# Shaping a nanobody against a bacterial carbon-nitrogen hydrolase

An aspartate stands out at this site, a negative charge on a strand in a surface made mostly of hydrophobic side chains. The target is a bacterial nitrilase-related carbon-nitrogen hydrolase, possibly one domain of it, and the binder is a nanobody. Every structure and binding outcome here comes from computation rather than experiment.

Target sequence: RFEREDWDIAPGHGLQVFDTALGKIGVIICYDAEFPLLARALVDAGAEILLAPSCTETLAGYTRVKVGAMARALENQCITVHAPTVGAADWCPAVDANTGAAAIYGPPDLGFPETGILAQTDLNQPGWAMADISLDAISRVRREGAVLNHAHWCEQEKRTTAPVTRINGA

Starting nanobody: EVQLVESGGGLVQTGGSLRLSCTASGSISRFILMGWYRQVPGTQYELVAGILIVGLRLYEDSVKGRFTISRDNAKNTLYLQMNSLKPEDTGMYYCAGLSLSTGRFSWGQGTQVTVSS

Predicted structure:
Amino acid sequence: RFEREDWDIAPGHGLQVFDTALGKIGVIICYDAEFPLLARALVDAGAEILLAPSCTETLAGYTRVKVGAMARALENQCITVHAPTVGAADWCPAVDANTGAAAIYGPPDLGFPETGILAQTDLNQPGWAMADISLDAISRVRREGAVLNHAHWCEQEKRTTAPVTRINGA
Amino acid sequence: EVQLVESGGGLVQTGGSLRLSCTASGSISRFILMGWYRQVPGTQYELVAGILIVGLRLYEDSVKGRFTISRDNAKNTLYLQMNSLKPEDTGMYYCAGLSLSTGRFSWGQGTQVTVSS
């Protein structure tokens, strides 16, 4: 008989990475997807796939999370999954006003579409965005891509710790 | 509490096919990730194929192209179609699902797959 003690994943009170054979999966819920440092913390902890579940009622709200998810995929060379309201789920109950489209984003680089969009449903259409990907696709693009966003992230720190020069009366 | 029950395992010759089913006692829409895991005795569990919310499917390299994971939310059932089976695919196959709200995996009891040469 299978014992549950071998899989002790505590409920999240903060940023969490789920260590699965899929690789490490991070969750950036809704508004959190709009902030690069939250996603990067998950990526630094090993996340290769970031789930962005959201309950957005307006086109603007949906669009902010979409833009965030695409940006997080680019800058971390990872897959992001934008999951707007998709029925009654434990993490986000269904809402009557549903604005969004399910999507799977990746870096527009080696092994991924030039648009960074692996799959996307039509706006406000029920259904699933379907994409198949190999488990090594993320490690490969991070190593062999035309650009190395993931590896070069830390080089920003030298430039951002220097004072910003104000010009013309600052 | 959702219970998962696997079926469809058995003995099959190299090159054969099996279809595994995992039926849930409740809605599988609560799981952000479902997957099929396998264990050869004396080894760690490995994910064979996973399906995340919205439809992202991920495969272990050794089964990509031979195995297909799918889910039917209306029937609360997860499937694994296993084609071109090899002796290396022998093992105990488990269905599992991860709920974000609890942070816990739900696991089935497993179904044995044995591929003879």
């Amino acid at each position: 008989r299978f014992e549950r003690e071998d899989w002790d994943i505590a409920p999240g009170h903060g940023l969490q990475v789920f260590d699965t054979a899929l690789g490490k999966i991070g969750v950036i819920i809704c508004y959190d997807a709009e902030f690069p440092l939250l996603a990067r913390a998950l990526v630094d902890a090993g996340a290769e796939i970031l789930l962005a579940p959201s309950c957005t009622e307006t086109l603007a709200g949906y669009t902010r999370v979409k833009v965030g998810a695409m940006a997080r995929a680019l800058e971390n060379q990872c897959i992001t999954v934008h999951a707007p309201t998709v029925g009654a789920a434990d993490w986000c109950p269904a809402v009557d006003a549903n604005t969004g489209a399910a999507a799977i984003y990746g870096p527009p680089d080696l092994g991924f579409p030039e648009t960074g969009i692996l799959a996307q449903t039509d706006l406000n259409q029920p259904g699933w965005a379907m994409a198949d990907i190999s488990l090594d696709a993320i490690s490969r693009v991070r190593r062999e891509g035309a650009v190395l966003n993931h590896a070069h992230w830390c080089e920003q720190e030298k430039r951002t710790t220097a004072p910003v020069t104000r010009i013309n009366g600052a | 509490e959702v219970q998962l029950v696997e079926s469809g395992g058995g003995l099959v010759q190299t090159g054969g096919s099996l279809r595994l089913s995992c039926t849930a006692s409740g809605s599988i829409s609560r799981f952000i990730l479902m997957g099929w895991y396998r264990q050869v005795p004396g080894t760690q569990y490995e994910l064979v194929a996973g399906i995340l919310i919205v439809g992202l499917r991920l495969y272990e390299d050794s089964v990509k192209g031979r195995f297909t994971i799918s889910r039917d939310n209306a029937k609360n059932t997860l499937y694994l179609q296993m084609n071109s089976l090899k002796p290396e695919d022998t093992g105990m196959y488990y269905c599992a699902g991860l709920s974000l709200s609890t942070g816990r995996f739900s696991w089935g009891q497993g179904t044995q797959v044995t591929v003879s040469s």

Numbering runs sequentially along each chain, not by an antibody scheme. The aspartate is the target's Asp132, which forms a salt bridge with Arg57 in the binder's CDR2 loop. Each trial makes one or more swaps in the parent sequence, meaning the best design so far, and is compared with it.

## Trial 1: leucine 58 to tyrosine

Summary for leucine 58 to tyrosine: a predicted improvement. In CDR2, Leu58 rests against the target's Leu22 and Ile133. Tyrosine keeps Leu22 and reaches Leu135, while the binder's Leu56 takes up Ile133. The broad ring probably covers these leucines better.

In the binder's framework, Glu60 leaves the target's Leu135. Asp61 loses a hydrogen bond to the target's Ser134 but also escapes the like charge of Asp136, which may help. Tyr58 joins the parent sequence.

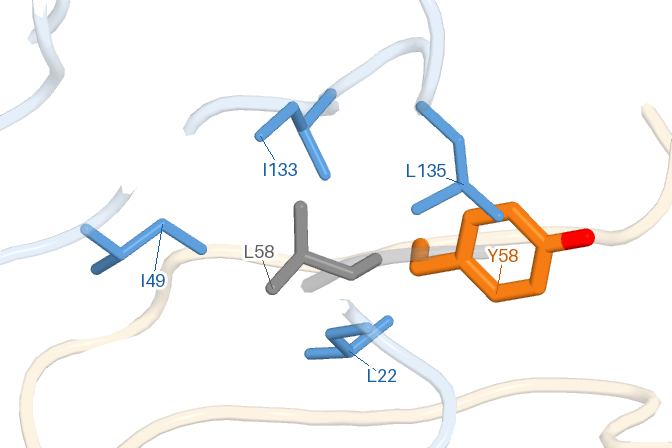
Leucine 58 to tyrosine near the target's Leu22, Ile133 and Leu135, with the old side chain gray, the new one orange and target residues blue. These views use one predicted model apiece and draw its polar contacts as dashes; the text follows the consensus of the predictions, so the two can differ.

## Trial 2: arginine 30 to lysine

With arginine 30 to lysine included, the binder is expected to track the parent sequence closely. Arg30 in CDR1 forms a salt bridge with the target's Asp90, whereas lysine finds no lasting partner. Elsewhere, the binder's Leu100 gains a backbone hydrogen bond with the target's Ala10. Either the bridge contributes little or the new bond offsets its loss. Arg30 stays.

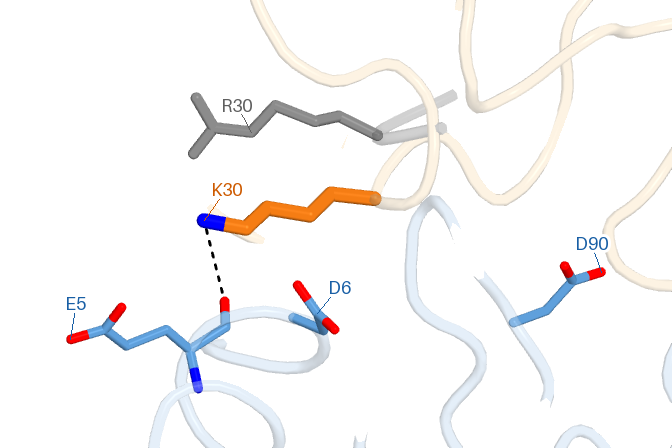
Arginine 30 to lysine, with the target's Glu5, Asp6 and Asp90.

## Trial 3: glycine 55 to serine

Given glycine 55 to serine, predicted binding drops sharply. Gly55 in CDR2 makes a backbone hydrogen bond with the target's Ala131, and the serine variant yields no reliable complex. Glycine fits tight spaces and adopts backbone angles that other residues resist, so either property may matter here. Gly55 stays.

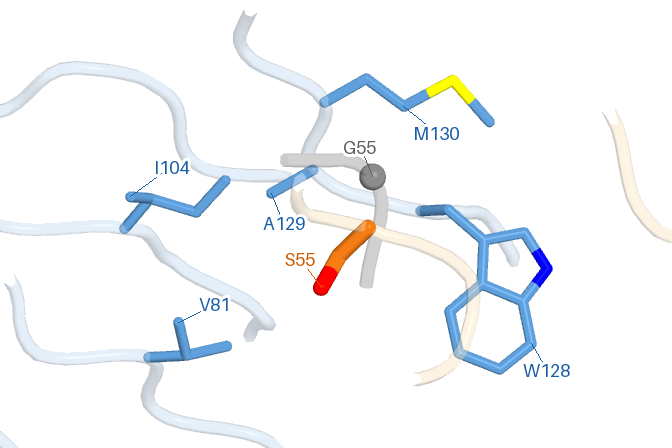
Glycine 55 to serine, with the target's Val81, Ile104, Trp128 and Ala129.

## Trial 4: isoleucine 51 to valine and tyrosine 58 to glycine

Summary for isoleucine 51 to valine with tyrosine 58 to glycine: a predicted setback. Ile51 in CDR2 has no consistent target contact, and valine only grazes the target's Leu22. Gly58 gives up the ring's packing on the target's Leu22 and Leu135, merely brushing them and Ile133. Lost hydrophobic cover is the likely cost, though the swaps are not separated. Neither is kept.

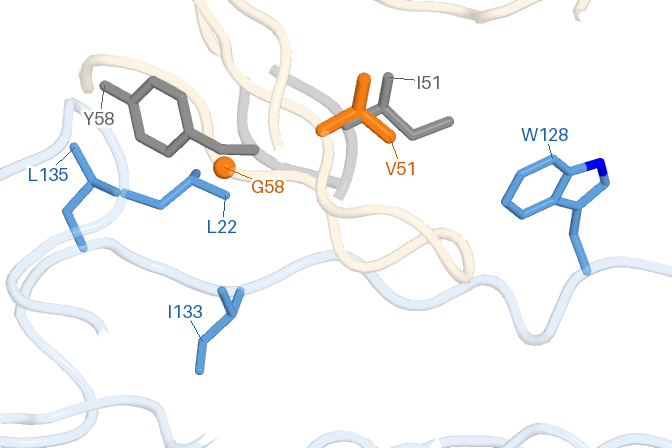
Isoleucine 51 to valine and tyrosine 58 to glycine, with the target's Leu22, Trp128, Ile133 and Leu135.

## Trial 5: leucine 100 to valine

As long as leucine 100 to valine is included, the binder is predicted to underperform the parent sequence. Leu100 in CDR3 lies against the target's Ile9 and Phe18, while valine only skims Phe18 and Val27. One carbon shorter, it probably cannot reach far enough into this hydrophobic patch. Leu100 stays.

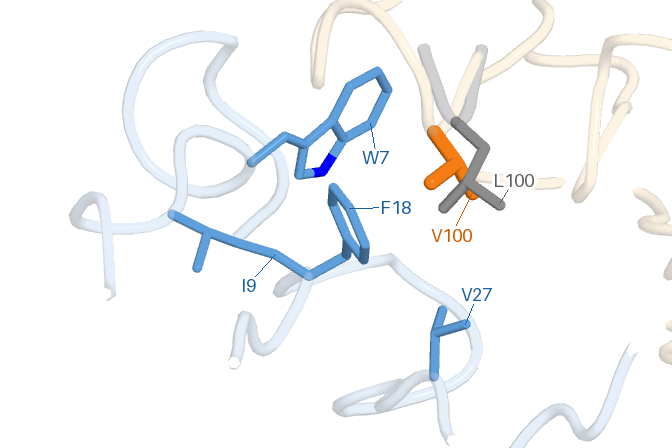
Leucine 100 to valine, with the target's Ile9, Phe18 and Val27.

## Trial 6: glycine 55 to isoleucine

Modelled binding falls steeply with glycine 55 to isoleucine. Where glycine bonds to the backbone of the target's Ala131, isoleucine leaves the binder without a dependable placement. A hydrophobic side chain fails as polar serine does, suggesting a problem of space or backbone shape. The swap is dropped.

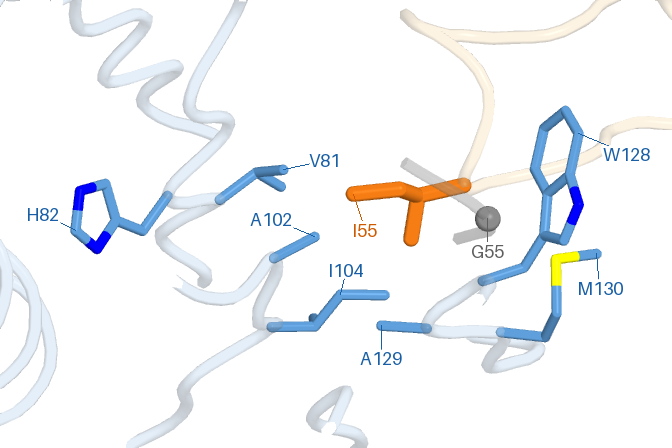
Glycine 55 to isoleucine, with the target's Val81, Ala102, Ile104 and Trp128.

## Trial 7: isoleucine 53 to aspartate

Summary for isoleucine 53 to aspartate: a setback in predicted binding. Ile53 in CDR2 packs against the target's Ala83, whereas aspartate makes only glancing contact with Val81 and Ala83. A carboxylate beside nonpolar side chains likely sheds water without finding a partner. The binder's Ser101 gains packing and a hydrogen bond with the target's Asp90, apparently too little to compensate. Ile53 stays.

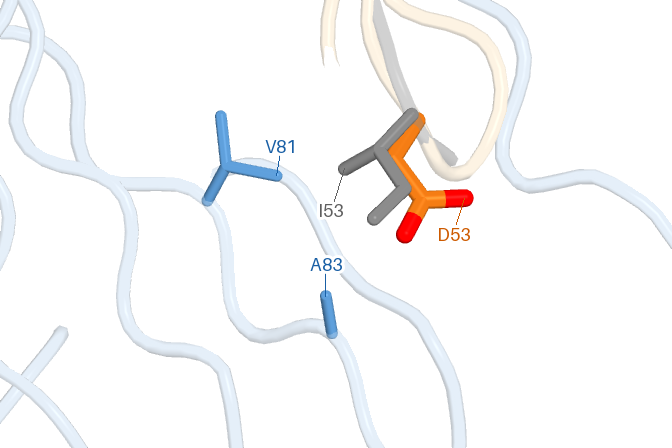
Isoleucine 53 to aspartate, with the target's Val81 and Ala83.

## Trial 8: valine 54 to glycine

With valine 54 to glycine, the binder is expected to outbind the parent sequence. Val54 in CDR2 touches the target's Val81, Ala83, Ala102 and Ile104. Glycine gives up that packing but keeps the backbone hydrogen bond with the target's Ala129.

Other binder residues gain target contacts: Ile32 with Phe18, Ile51 with Trp128, and Leu52 with Leu51. Removing the side chain may let the loop settle more closely, so one residue's lost contacts need not mean a poorer interface. Gly54 is carried forward.

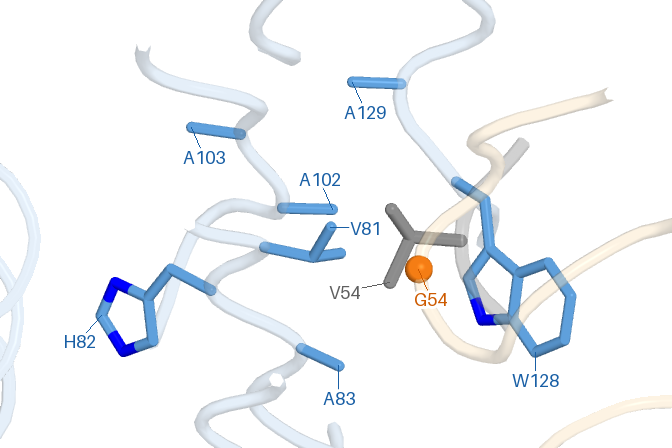
Valine 54 to glycine, with the target's Val81, Ala83, Ala102 and Ala129.

## Trial 9: leucine 52 to phenylalanine and glycine 54 to aspartate

Given leucine 52 to phenylalanine and glycine 54 to aspartate, predicted binding drops heavily. In the parent sequence, Leu52 of CDR2 nestles among the target's Leu22, Ile25, Ile49 and Leu51, and Gly54 bonds to the target's Ala129. The variant has no trustworthy pose. Crowding by the ring, a buried charge, or both could be responsible. Neither swap is kept.

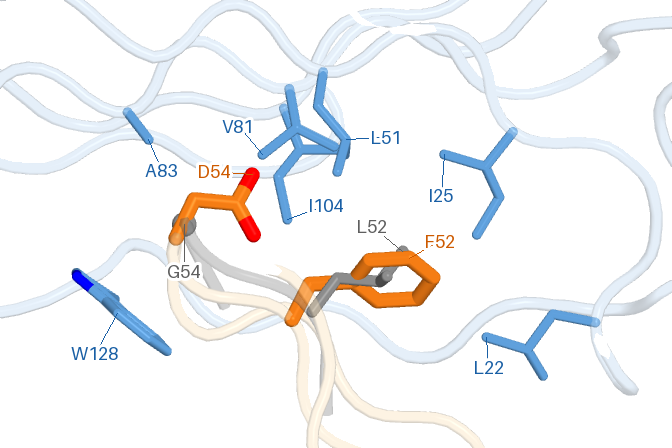
Leucine 52 to phenylalanine and glycine 54 to aspartate, overlaid on the parent's pose near the target's Leu22, Leu51, Val81 and Ile104.

## Trial 10: glycine 55 to arginine and leucine 100 to tryptophan

Summary for glycine 55 to arginine with leucine 100 to tryptophan: a large predicted setback. Beforehand, Gly55 bonds to the target's Ala131 and Leu100 touches its Phe18 and Val27. Afterward, no convincing complex emerges. The earlier swaps at position 55 suggest that arginine alone could do this, so we learn little about tryptophan. Both are discarded.

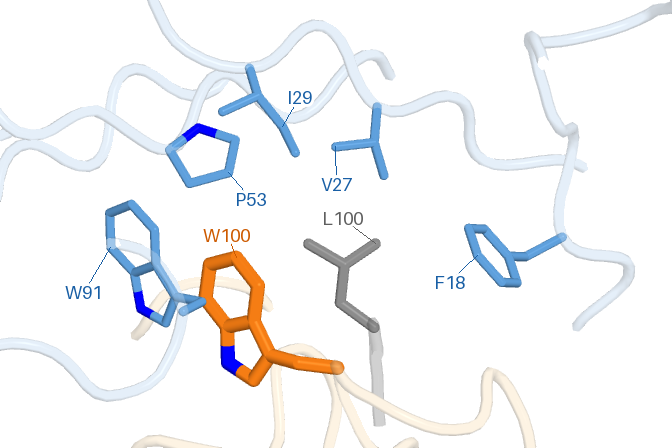
Leucine 100 to tryptophan, overlaid on the parent's pose near the target's Phe18, Val27 and Trp91.

## Trial 11: glycine 55 to leucine

Carrying glycine 55 to leucine, the binder is predicted to fall far behind the parent sequence. Again the modelled complex, with its backbone bond to the target's Ala131, gives way to an uncertain placement. Leucine branches farther from the backbone than isoleucine and still fails, which suggests that any side chain is a burden here. Gly55 stays.

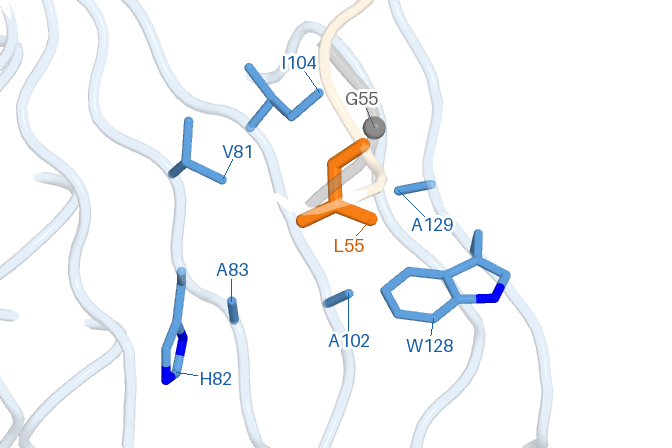
Glycine 55 to leucine, with the target's Val81, Ala83, Ile104 and Trp128.

## Trial 12: leucine 56 to alanine

Computed binding drops sharply with leucine 56 to alanine. Leu56 in CDR2 sits among the target's Ile49, Val81, Ile104, Ala131 and Ile133, all on strands. The alanine variant cannot be placed with confidence. Leucine probably anchors the loop in this hydrophobic pocket, which a methyl group would leave mostly empty. Leu56 stays.

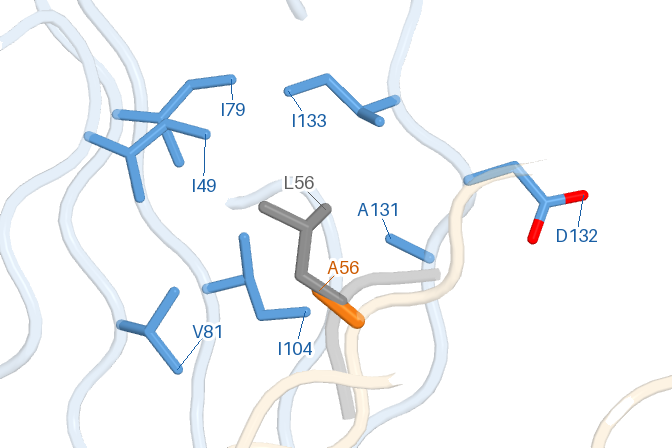
Leucine 56 to alanine, overlaid on the parent's pose near the target's Ile49, Val81, Ile104 and Ile133.

## Trial 13: leucine 56 to methionine

Summary for leucine 56 to methionine: a predicted setback, milder than with alanine. Methionine keeps the target's Ile104 and Ile133 and adds Ile79, but loses Ile49, Val81 and Ala131. The binder's Gly55 also loses its backbone bond, while Leu52 leaves the target's Leu51 and Leu100 leaves its Phe18. The pocket seems to select for shape as well as hydrophobicity, and the unbranched chain may shift the loop. The swap is dropped.

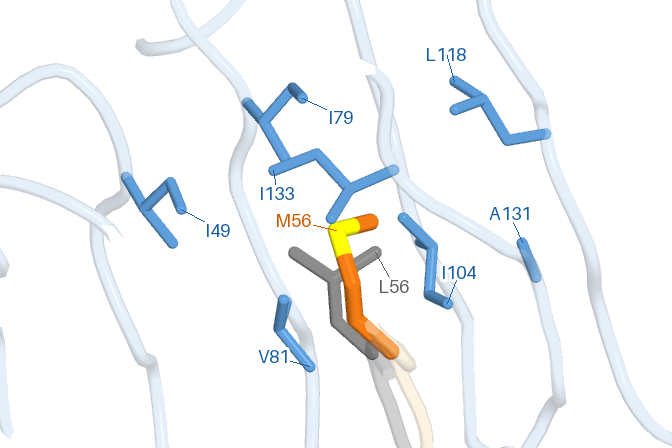
Leucine 56 to methionine, with the target's Ile49, Ile79, Ile104 and Ile133.

## Trial 14: leucine 52 to valine and isoleucine 53 to tyrosine

With leucine 52 to valine and isoleucine 53 to tyrosine, the binder is expected to outbind the parent sequence. Val52 retains only the target's Leu51, giving up Leu22, Ile25 and Ile49. Tyr53 keeps isoleucine's contacts with the target's Ala83 and Trp128 but not those with Leu51 and Pro53. The binder's Gly54 loses its bond to the target's Ala129, and Leu100 loses the target's Val27.

These losses do not explain the gain. An aromatic ring may suit the target's Trp128, but neither swap can be credited alone. Both are carried forward.

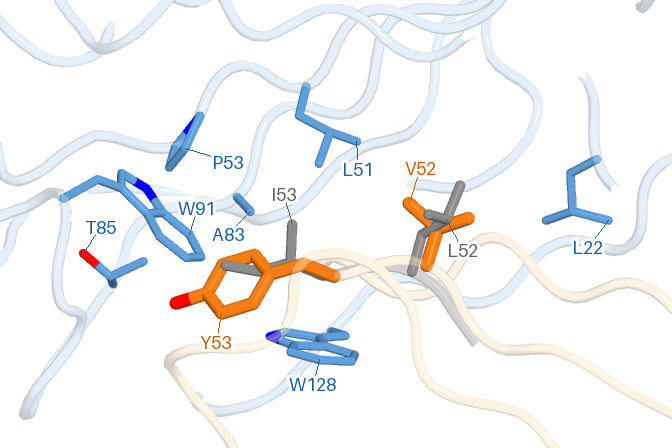
Leucine 52 to valine and isoleucine 53 to tyrosine, with the target's Leu51, Pro53, Ala83 and Trp128.

## Trial 15: leucine 98 to phenylalanine

Given leucine 98 to phenylalanine, predicted binding drops. At this CDR3 position, both side chains lie against the target's Phe18. The binder's Ser29 gains a hydrogen bond with the target's Trp91, and Tyr53 gains packing and a hydrogen bond with its Val86, while Ile51 loses the target's Trp128. The larger ring may nudge the binder out of position, though the contacts give no clear cause. Leu98 stays.

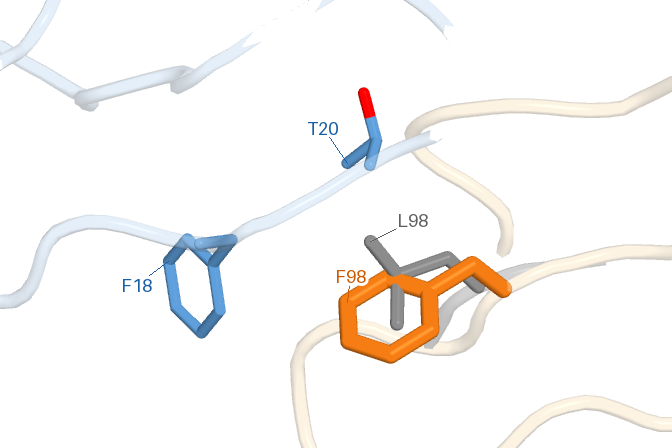
Leucine 98 to phenylalanine, with the target's Phe18 and Thr20.

## Trial 16: leucine 100 to phenylalanine and phenylalanine 105 to histidine

Summary for leucine 100 to phenylalanine with phenylalanine 105 to histidine: a predicted improvement. Leu100 now touches only the target's Phe18, whereas phenylalanine spans Ile9, Phe18, Val27 and Trp91. Position 105, also in CDR3, makes no persistent target contact with either side chain. Fuller coverage of the hydrophobic patch is a plausible reason and fits valine's poorer showing, but the swaps are not tested apart. Both are kept.

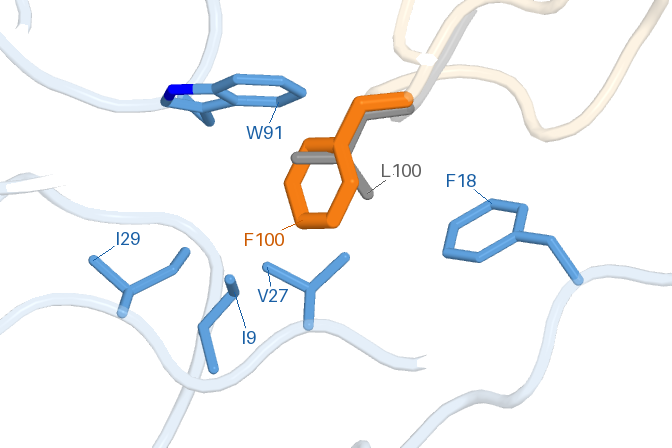
Leucine 100 to phenylalanine, with the target's Ile9, Phe18, Val27 and Trp91.

## The resulting design

The best design overall carries Val52, Tyr53, Gly54, Tyr58, Phe100 and His105. Its interface is modelled with confidence, and its predicted binding is far better than that of the starting nanobody.

Final sequence: EVQLVESGGGLVQTGGSLRLSCTASGSISRFILMGWYRQVPGTQYELVAGIVYGGLRYYEDSVKGRFTISRDNAKNTLYLQMNSLKPEDTGMYYCAGLSFSTGRHSWGQGTQVTVSS

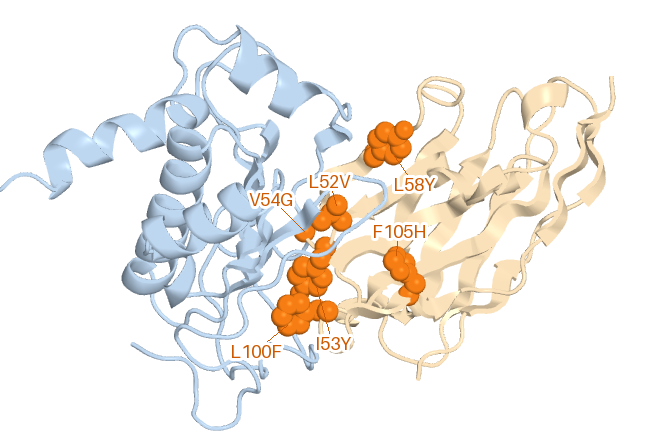
The final complex, with the target pale blue, the binder pale orange and the side chains that differ from the start as orange spheres.

## What this target wants from a binder

The predictions favor a CDR2 that lies close against the target's strand from Ala131 to Ile133. That means glycine at binder positions 54 and 55, followed by leucine at 56 to fill the pocket lined by the target's Ile49, Ile79, Ile104 and Ile133. The binder's Arg57 supplies backbone bonds and the salt bridge to the target's Asp132, although no trial tests it.

Around this core, the predictions favor aromatic cover of hydrophobic patches. The binder's Tyr58 lies over the target's Leu22 and Leu135, Tyr53 against its Ala83 and tryptophans, and Phe100 beside its Phe18. Tyr53 and Phe100 are supported only in combination, with Val52 and His105 respectively. Bulk does not help everywhere, since leucine is preferred to phenylalanine at 98, and the salt bridge from position 30 appears dispensable.

They disfavor replacing Gly55, shrinking or unbranching Leu56, and shortening the side chain at 100. They also argue against aspartate at 53, and against phenylalanine at 52 paired with aspartate at 54.